# Designing a minibinder for epoxyqueuosine reductase QueH

The target is epoxyqueuosine reductase QueH from Actinomycetota.

Target sequence: MRRLLIDACCGPCALVAMDFFRSPEYGVHWFFYNPNIHPYREYRRRLESFEELMRQEGAEYTVLPYQPEEWIRGVAFREESRCEICYRLRLRRAADFALEEGMEALTTTLFASPYQDHELIELLGRSVSRSRGLEFLAWDGRGGYRQALELARERGMYTQPYCGCLLSERERYDRSARKRED

Starting binder sequence: MTLDMSDAADRAAYRRIVAEARRRSGDGKVTIRREIEPGSHYKRSRVSITYRAPDGSEQQVPLRLIKTQ

Backbone model:
């Protein structure tokens, strides 16, 4: 049995990953580190939803402290590149934890989402994993994403309306910030 | 409870608690939550180990069993 760390962004994406990695081959440990989720009340909602899923499934998981300043410091003056910085920040921290815990493999629930840059995530994930002797498991859960959202809603699980960061929240709700539309 | 996973005694206690929780679980499932303390370099964490008893109630292993190492 190989120990696999799964970086988790939210409950619905975790549902997709949980199904995809259901196998006696893996001893799964979930990892929740999301300094990119703002404001604190949104972070709490996503964390609580994720924890409820972990409780229902009988999972082993770790939560790091909420320290949004780690995201802020990385993104400052580089806001146009924020998503790459965010991916790197989260994946590096997950890889460090996996190494410290003697885990063999790493993946992320980000691969469940159609709104994420899968090629960039794979590139960065392989990079941080290789330097630490970890196998990075790329996968594609986008085909199951809509069903996971429907299931999450049926279970009363919070389904988030934006990626997580304050800039993505602005893009979601502020007309002047939206990409040019029809 | 607080554990330091770099400490062999704490790792052994962790394994014993998990094993006992699995024995008491009605469905064999155990939930293990580790909340990492700030500044501990991933070592020191507050750990919660819970299971669902056959009657459906959510429970934790009694601390006295942890200390019988």
């Amino acid at each position: 049995m190989r120990r696999l760390l799964i970086d988790a962004c939210c409950g619905p994406c975790a549902l997709v990953a949980m199904d995809f990695f259901r196998s006696p081959e893996y001893g799964v440990h979930w990892f929740f580190y999301n300094p990119n989720i703002h404001p604190y009340r949104e972070y709490r909602r996503r964390l609580e939803s994720f924890e409820e899923l972990m409780r229902q499934e009988g999972a082993e998981y770790t939560v790091l402290p909420y320290q949004p300043e780690e995201w802020i410091r990385g993104v400052a003056f580089r806001e146009e590149s924020r998503c790459e910085i965010c991916y790197r920040l989260r994946l590096r921290r997950a890889a460090d934890f996996a190494l410290e815990e003697g885990m063999e493999a790493l993946t992320t629930t980000l691969f469940a989402s159609p709104y994420q840059d899968h090629e960039l995530i794979e590139l960065l994930g392989r990079s941080v994993s290789r330097s630490r002797g970890l196998e990075f498991l790329a996968w594609d859960g986008r085909g199951g994403y809509r069903q996971a959202l429907e299931l999450a809603r049926e279970r009363g699980m919070y389904t988030q309306p934006y990626c997580g960061c304050l800039l993505s929240e602005r893009e979601r709700y502020d007309r002047s910030a939206r990409k040019r539309e029809d | 409870m607080t554990l330091d996973m770099s400490d062999a005694a704490d790792r052994a206690a962790y394994r014993r608690i998990v094993a006992e929780a699995r024995r008491r679980s009605g469905d064999g499932k155990v939930t293990i939550r580790r909340e990492i303390e700030p500044g501990s370099h991933y070592k020191r964490s507050r750990v919660s180990i819970t299971y669902r008893a056959p009657d459906g109630s959510e429970q934790q292993v009694p601390l006295r069993l942890i200390k019988t190492q």

Every structure and binding outcome here comes from computational prediction, and none has been measured.

## Design 1: R33W

Claim: the R33W variant and its parent, the starting sequence, bind the target about equally. True or false?

Prediction: False; the variant binds far worse. In the binder's second strand, R33 forms a salt bridge with target E51 and lies against target Y61, to which it also hydrogen bonds. With tryptophan, no reliable complex emerges. The broad, rigid ring may not fit where a slender chain does. The parent sequence stays.

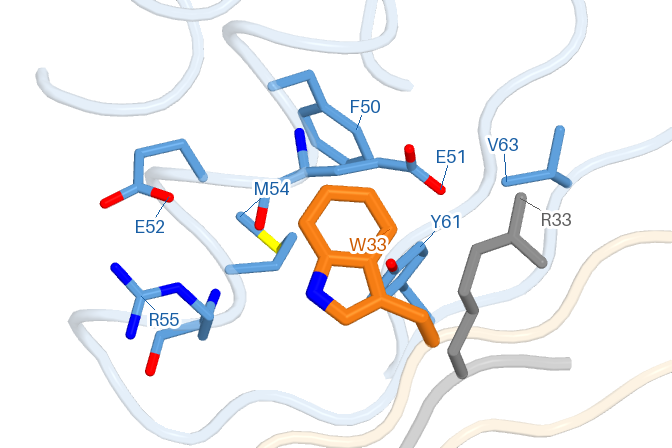
R33W overlaid on the parent's pose near target E51, M54 and Y61, with the old side chain gray, the new one orange and target residues blue. Here and below, any dashes link polar atoms that lie close in one sampled model; a bond that most other predictions lack is treated as absent in the text.

## Design 2: E37Q

Would the E37Q variant outcompete the parent sequence for the target?

Prediction: Plausibly not; they look evenly matched. This binder loop residue only grazes target P65, as either glutamate or glutamine, so its charge seems to matter little. The change is not kept.

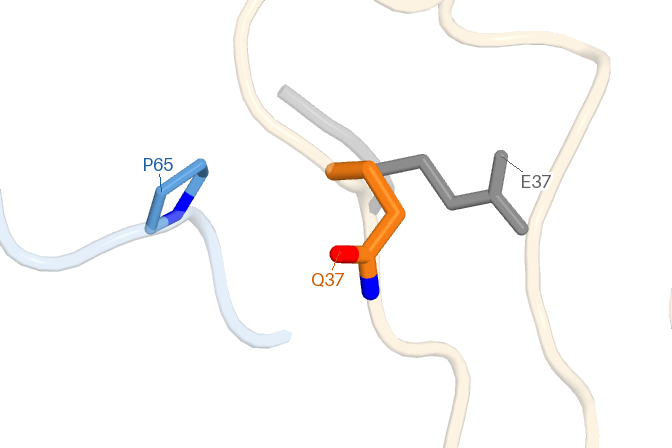
E37Q beside target P65.

## Design 3: R33I

In which direction does R33I push binding?

Prediction: Sharply downward. Isoleucine cannot reproduce arginine's polar bonds to target E51 and Y61, and the binder finds no convincing placement. Short and branched near the backbone, it may also be the wrong shape to lie along Y61. R33 stays.

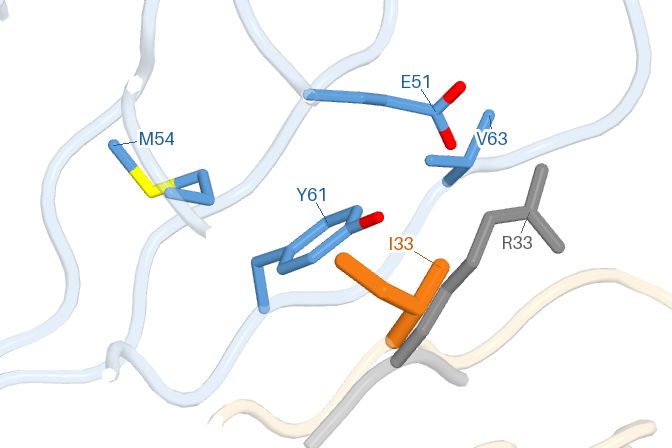
R33I overlaid on the parent's pose near target E51, M54, Y61 and V63.

## Design 4: K29L

Claim: the K29L variant and the parent sequence bind about equally. True or false?

Prediction: True, about equally. From a binder loop, lysine and leucine both just brush target Q56, E57 and G58. Such glancing contact probably offers little to either a charge or a hydrophobic group. The parent is unchanged.

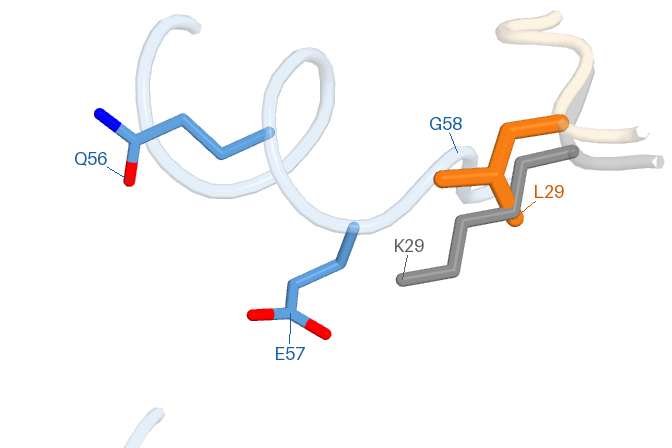
K29L beside target Q56, E57 and G58.

## Design 5: I32W

Would the I32W variant outcompete the parent sequence?

Prediction: No, plausibly it would lose. Binder I32 pairs its backbone with target A59 and Y61, joining the two proteins strand to strand, while its side chain rests on target E60. Tryptophan keeps the pairing and adds side-chain contact with target H29 and Y61.

Elsewhere, binder K67 gains salt bridges to target E100 and E101, but hydrogen bonds from binder Y14 to target E60 and from binder Y42 to target R93 disappear. The large ring may unsettle its surroundings, so I32 stays.

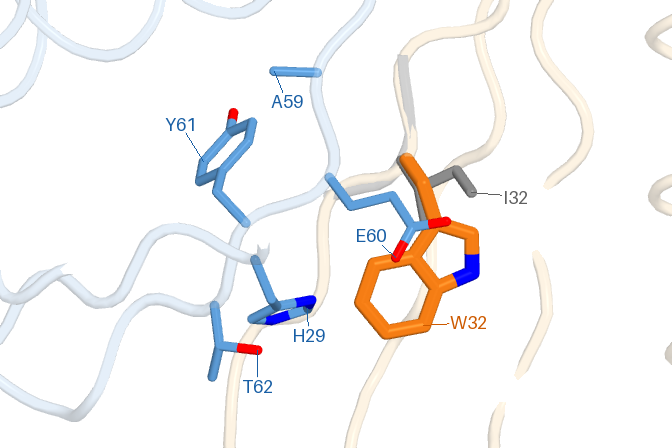
I32W among target H29, A59, E60 and Y61.

## Design 6: R34N

In which direction does R34N push binding?

Prediction: Steeply downward. Binder R34 continues the backbone pairing at target Y61 and V63, lies over target T62 and forms a salt bridge with target E101. The asparagine variant yields no trustworthy complex. Asparagine is short, uncharged and a poor strand former, and any of these traits could be responsible. R34 stays.

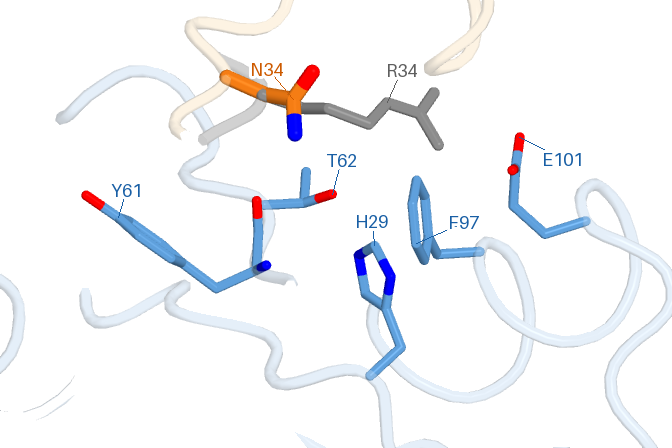
R34N overlaid on the parent's pose near target Y61, T62, F97 and E101.

## Design 7: K29Y

Claim: the K29Y variant and the parent sequence bind about equally. True or false?

Prediction: False; the variant binds worse. Tyrosine settles against target E57 and G58, which lysine only skims. That closer contact does not explain the loss. Since leucine is tolerated, the cause may be the ring's bulk more than the missing charge. The change is dropped.

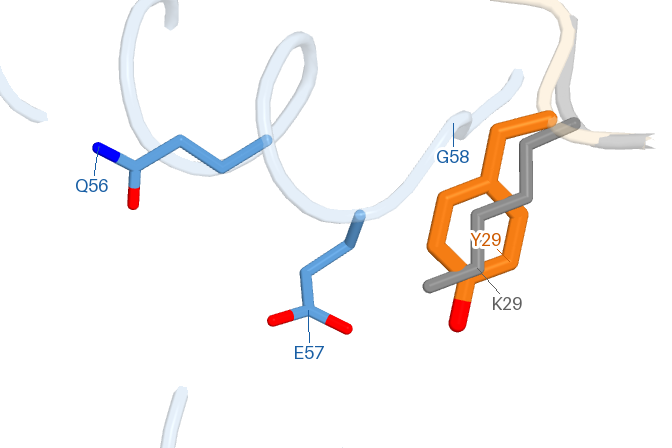
K29Y beside target Q56, E57 and G58.

## Design 8: P38A

Would the P38A variant outcompete the parent sequence?

Prediction: Plausibly not; neither has the edge. Alanine preserves this binder loop's contact with target P65, so proline's ring appears dispensable. Target R55 loses its salt bridge with binder E58, but also escapes the nearby positive charge of binder R52. The parent keeps P38.

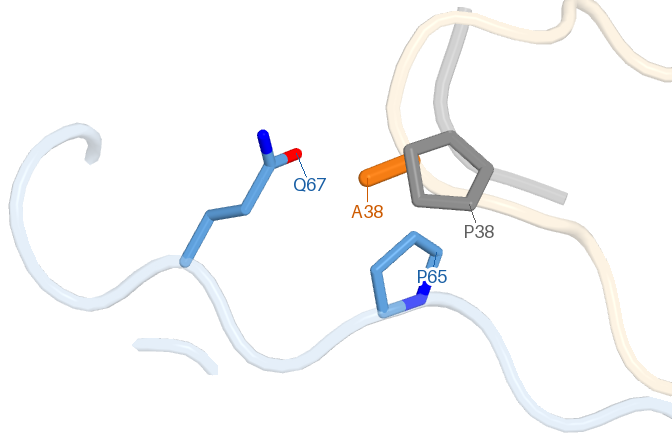
P38A near target P65 and Q67.

## Design 9: E58W

In which direction does E58W push binding?

Prediction: Nowhere; it stays put. In the binder's fourth strand, E58 touches target R55 and pairs with its charge. Tryptophan keeps the contact without the salt bridge, and binder R52 no longer sits close to R55. These effects may cancel, or the bridge may simply be worth little. E58 stays.

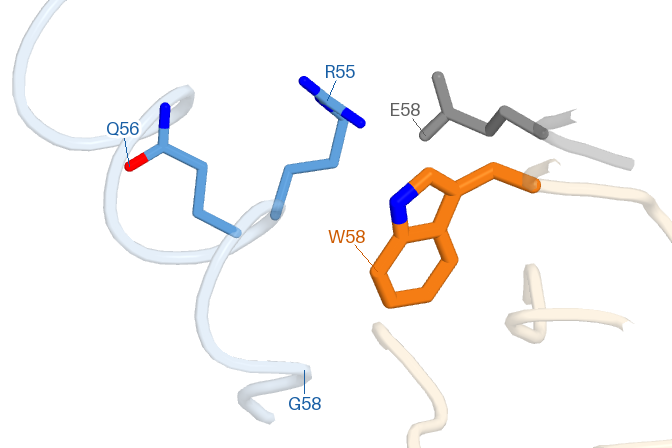
E58W near target R55, Q56 and G58.

## Design 10: Y42F

Claim: the Y42F variant and the parent sequence bind about equally. True or false?

Prediction: False; the variant binds better. From a binder loop, Y42 nestles against target L64, R93, D96, F97 and E100, and hydrogen bonds to R93. Phenylalanine gives up that bond but touches the same residues. The ring seems to be what suits this patch of hydrophobic and charged side chains, while the hydroxyl may cost more to pull from water than its bond repays. Y42F joins the parent sequence.

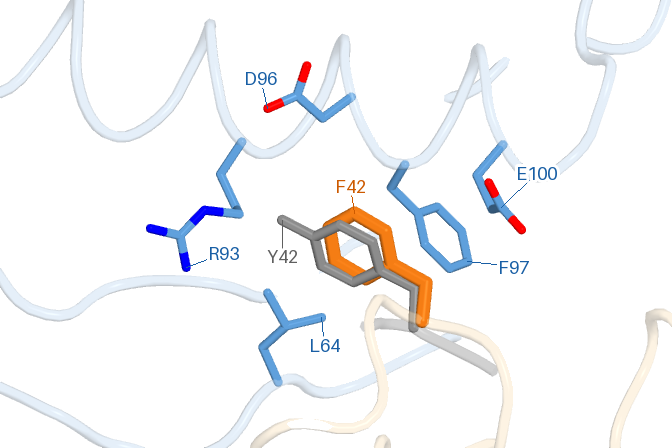
Y42F among target L64, R93, D96, F97 and E100.

## Design 11: F42S

Would the F42S variant outcompete the parent sequence?

Prediction: No, plausibly it would lose. Serine still touches target F97 and hydrogen bonds to target E100, but loses contact with target L64, R93 and D96. Binder K43 also loses its salt bridge with E100. A small polar group apparently cannot replace the surface that a ring covers. F42 stays.

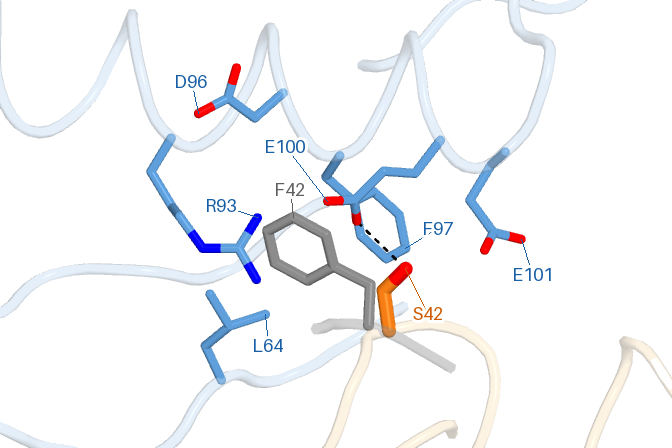
F42S near target L64, R93, D96, F97 and E100.

## Design 12: R33I

In which direction does R33I push binding now that the parent carries F42?

Prediction: Far downward again. Arginine still lies along target E51 and Y61 and bonds to both, whereas isoleucine leaves the complex without a dependable structure. The gain at binder position 42 does not rescue it, and R33 remains.

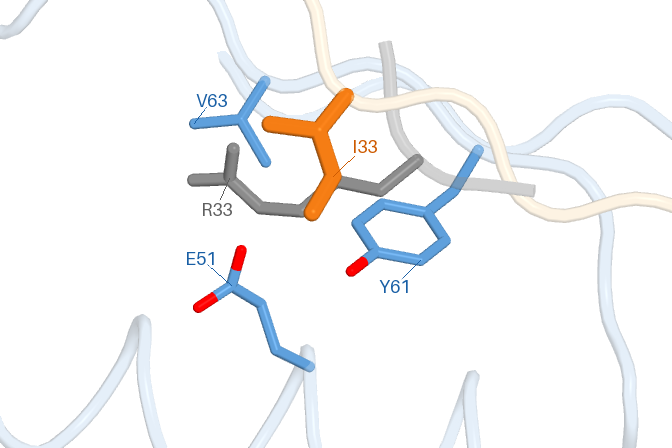
R33I near target E51, Y61 and V63.

## Design 13: I32G

Claim: the I32G variant and the parent sequence bind about equally. True or false?

Prediction: False; the variant binds much worse. Glycine removes the side chain that rests on target E60, and the binder docks differently. Its residue 32 now pairs with target Y61 and V63 instead of A59 and Y61. Isoleucine favors strands and probably helps hold this one in register, which flexible glycine does poorly. I32 stays.

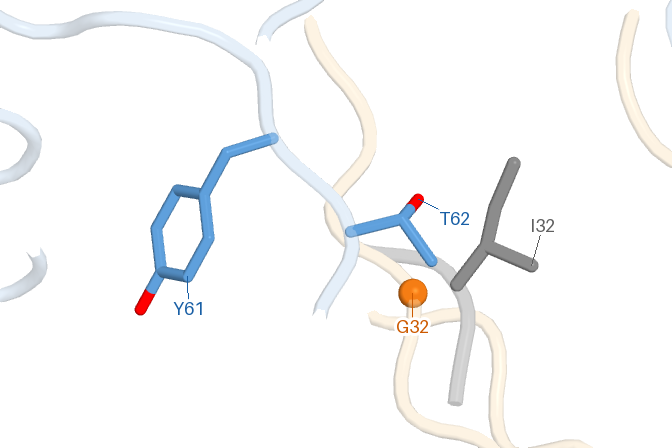
I32G near target Y61 and T62, with the old binder overlaid on the new pose.

## Design 14: R33M

Would the R33M variant outcompete the parent sequence?

Prediction: Plausibly not; they look about level. Methionine lies against target Y61 but has neither arginine's hydrogen bond to it nor the salt bridge to target E51. Those bonds therefore seem dispensable. Arginine and methionine share a long, flexible, unbranched chain, which tryptophan and isoleucine lack, so shape is the likelier requirement. The parent keeps R33.

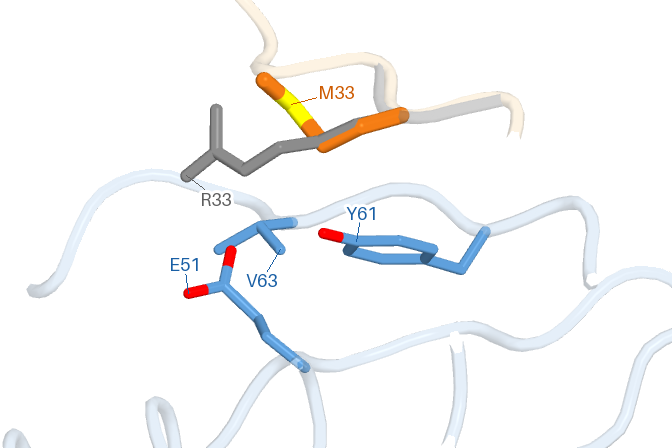
R33M near target E51, Y61 and V63.

## Design 15: R22Y

In which direction does R22Y push binding?

Prediction: Upward. Position 22 lies in the binder's helix, and neither arginine nor tyrosine makes lasting contact with the target. The interface does not explain the gain, though tyrosine might steady the binder's own fold. R22Y is carried forward alongside Y42F.

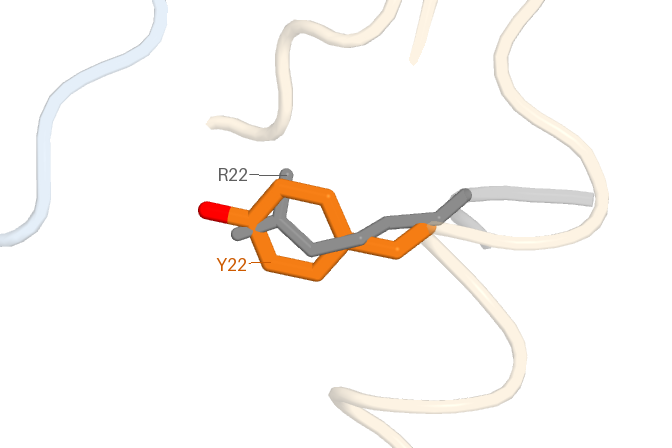
R22Y, with no target residue close enough to show.

## Design 16: H41N

Claim: the H41N variant and the parent sequence bind about equally. True or false?

Prediction: True, about equally. In the binder loop next to F42, histidine has no consistent target contact and asparagine only grazes target E100. Neither seems to contribute much, and H41 stays.

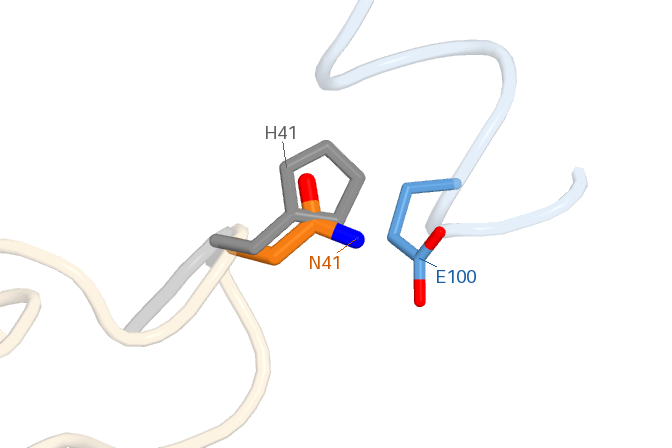
H41N near target E100.

## Design 17: T31V

Would the T31V variant outcompete the parent sequence?

Prediction: Plausibly not; the two look evenly matched. In the binder's second strand, T31 touches target R55 and hydrogen bonds to its backbone. Valine, similar in shape, keeps the contact without the bond, suggesting that fit matters more here than the hydroxyl. T31 stays.

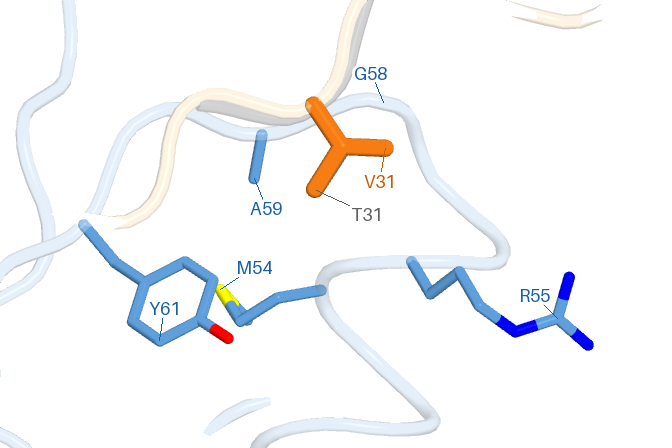
T31V near target M54, R55, G58, A59 and Y61.

## Design 18: R46H

In which direction does R46H push binding?

Prediction: Strongly upward. Position 46, in the binder's third strand, has no lasting target contact as either arginine or histidine, but contacts shift elsewhere. Binder K29 gains a hydrogen bond to the backbone of target Q56, binder K43 settles against target E100, and binder K67 bonds to the backbone of E100. Binder Y14 loses its hydrogen bond to target E60.

The effect seems indirect, perhaps through the binder's fold or seating, and the contacts do not reveal how it arises. R46H is kept.

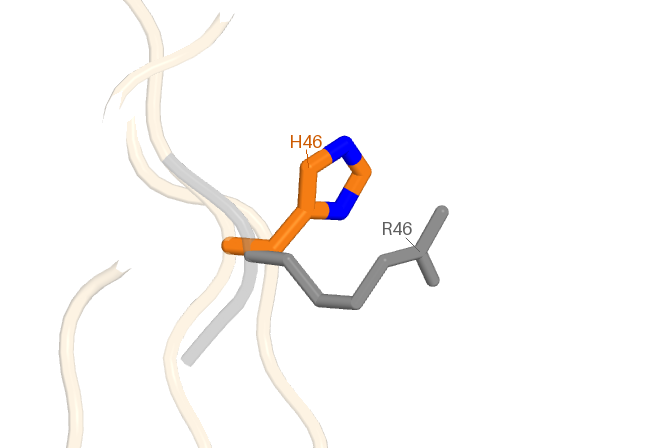
R46H, with no target residue close enough to show.

## The resulting binder

The best design combines R22Y, Y42F and R46H. It is predicted to bind far better than the starting sequence, and its interface is modelled with confidence.

Final binder sequence: MTLDMSDAADRAAYRRIVAEAYRRSGDGKVTIRREIEPGSHFKRSHVSITYRAPDGSEQQVPLRLIKTQ

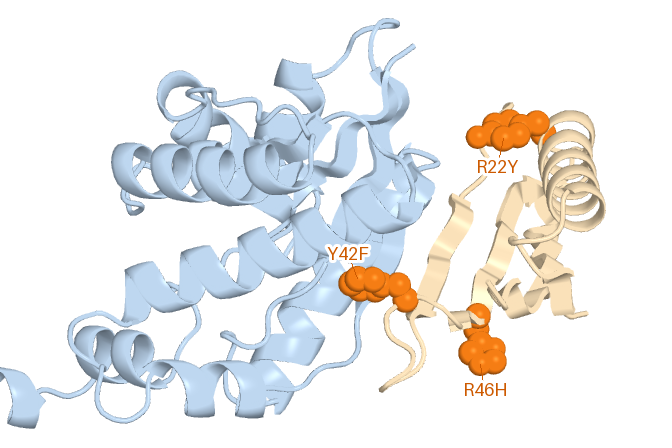
The final complex, with the target pale blue, the binder pale orange and the side chains changed by R22Y, Y42F and R46H as orange spheres.

## What this target wants from a binder

The predictions favor a binder strand that pairs, through residues 32, 34 and 36, with the target's backbone at A59, Y61 and V63. Binder position 32 does best with isoleucine, a medium-sized strand former, and suffers with glycine or tryptophan. Position 33 wants a long, flexible chain along target Y61, such as arginine or methionine, and rejects isoleucine and tryptophan. At position 34, they favor arginine reaching target E101, although asparagine is the only alternative tested.

They also favor an aromatic ring at binder position 42, against the patch around target L64 and F97. Phenylalanine is preferred to tyrosine, and serine is best avoided. Nearby, binder K43 and K67 meet the acidic pair of target E100 and E101, though neither lysine is tested directly.

Binder positions 31, 37, 38, 41 and 58 tolerate the changes tried, while position 29 accepts leucine but fares worse with tyrosine. Extra contact alone is no guarantee of better predicted binding. Residues away from the interface also deserve attention, since the predictions favor tyrosine at binder position 22 and, more strongly, histidine at 46.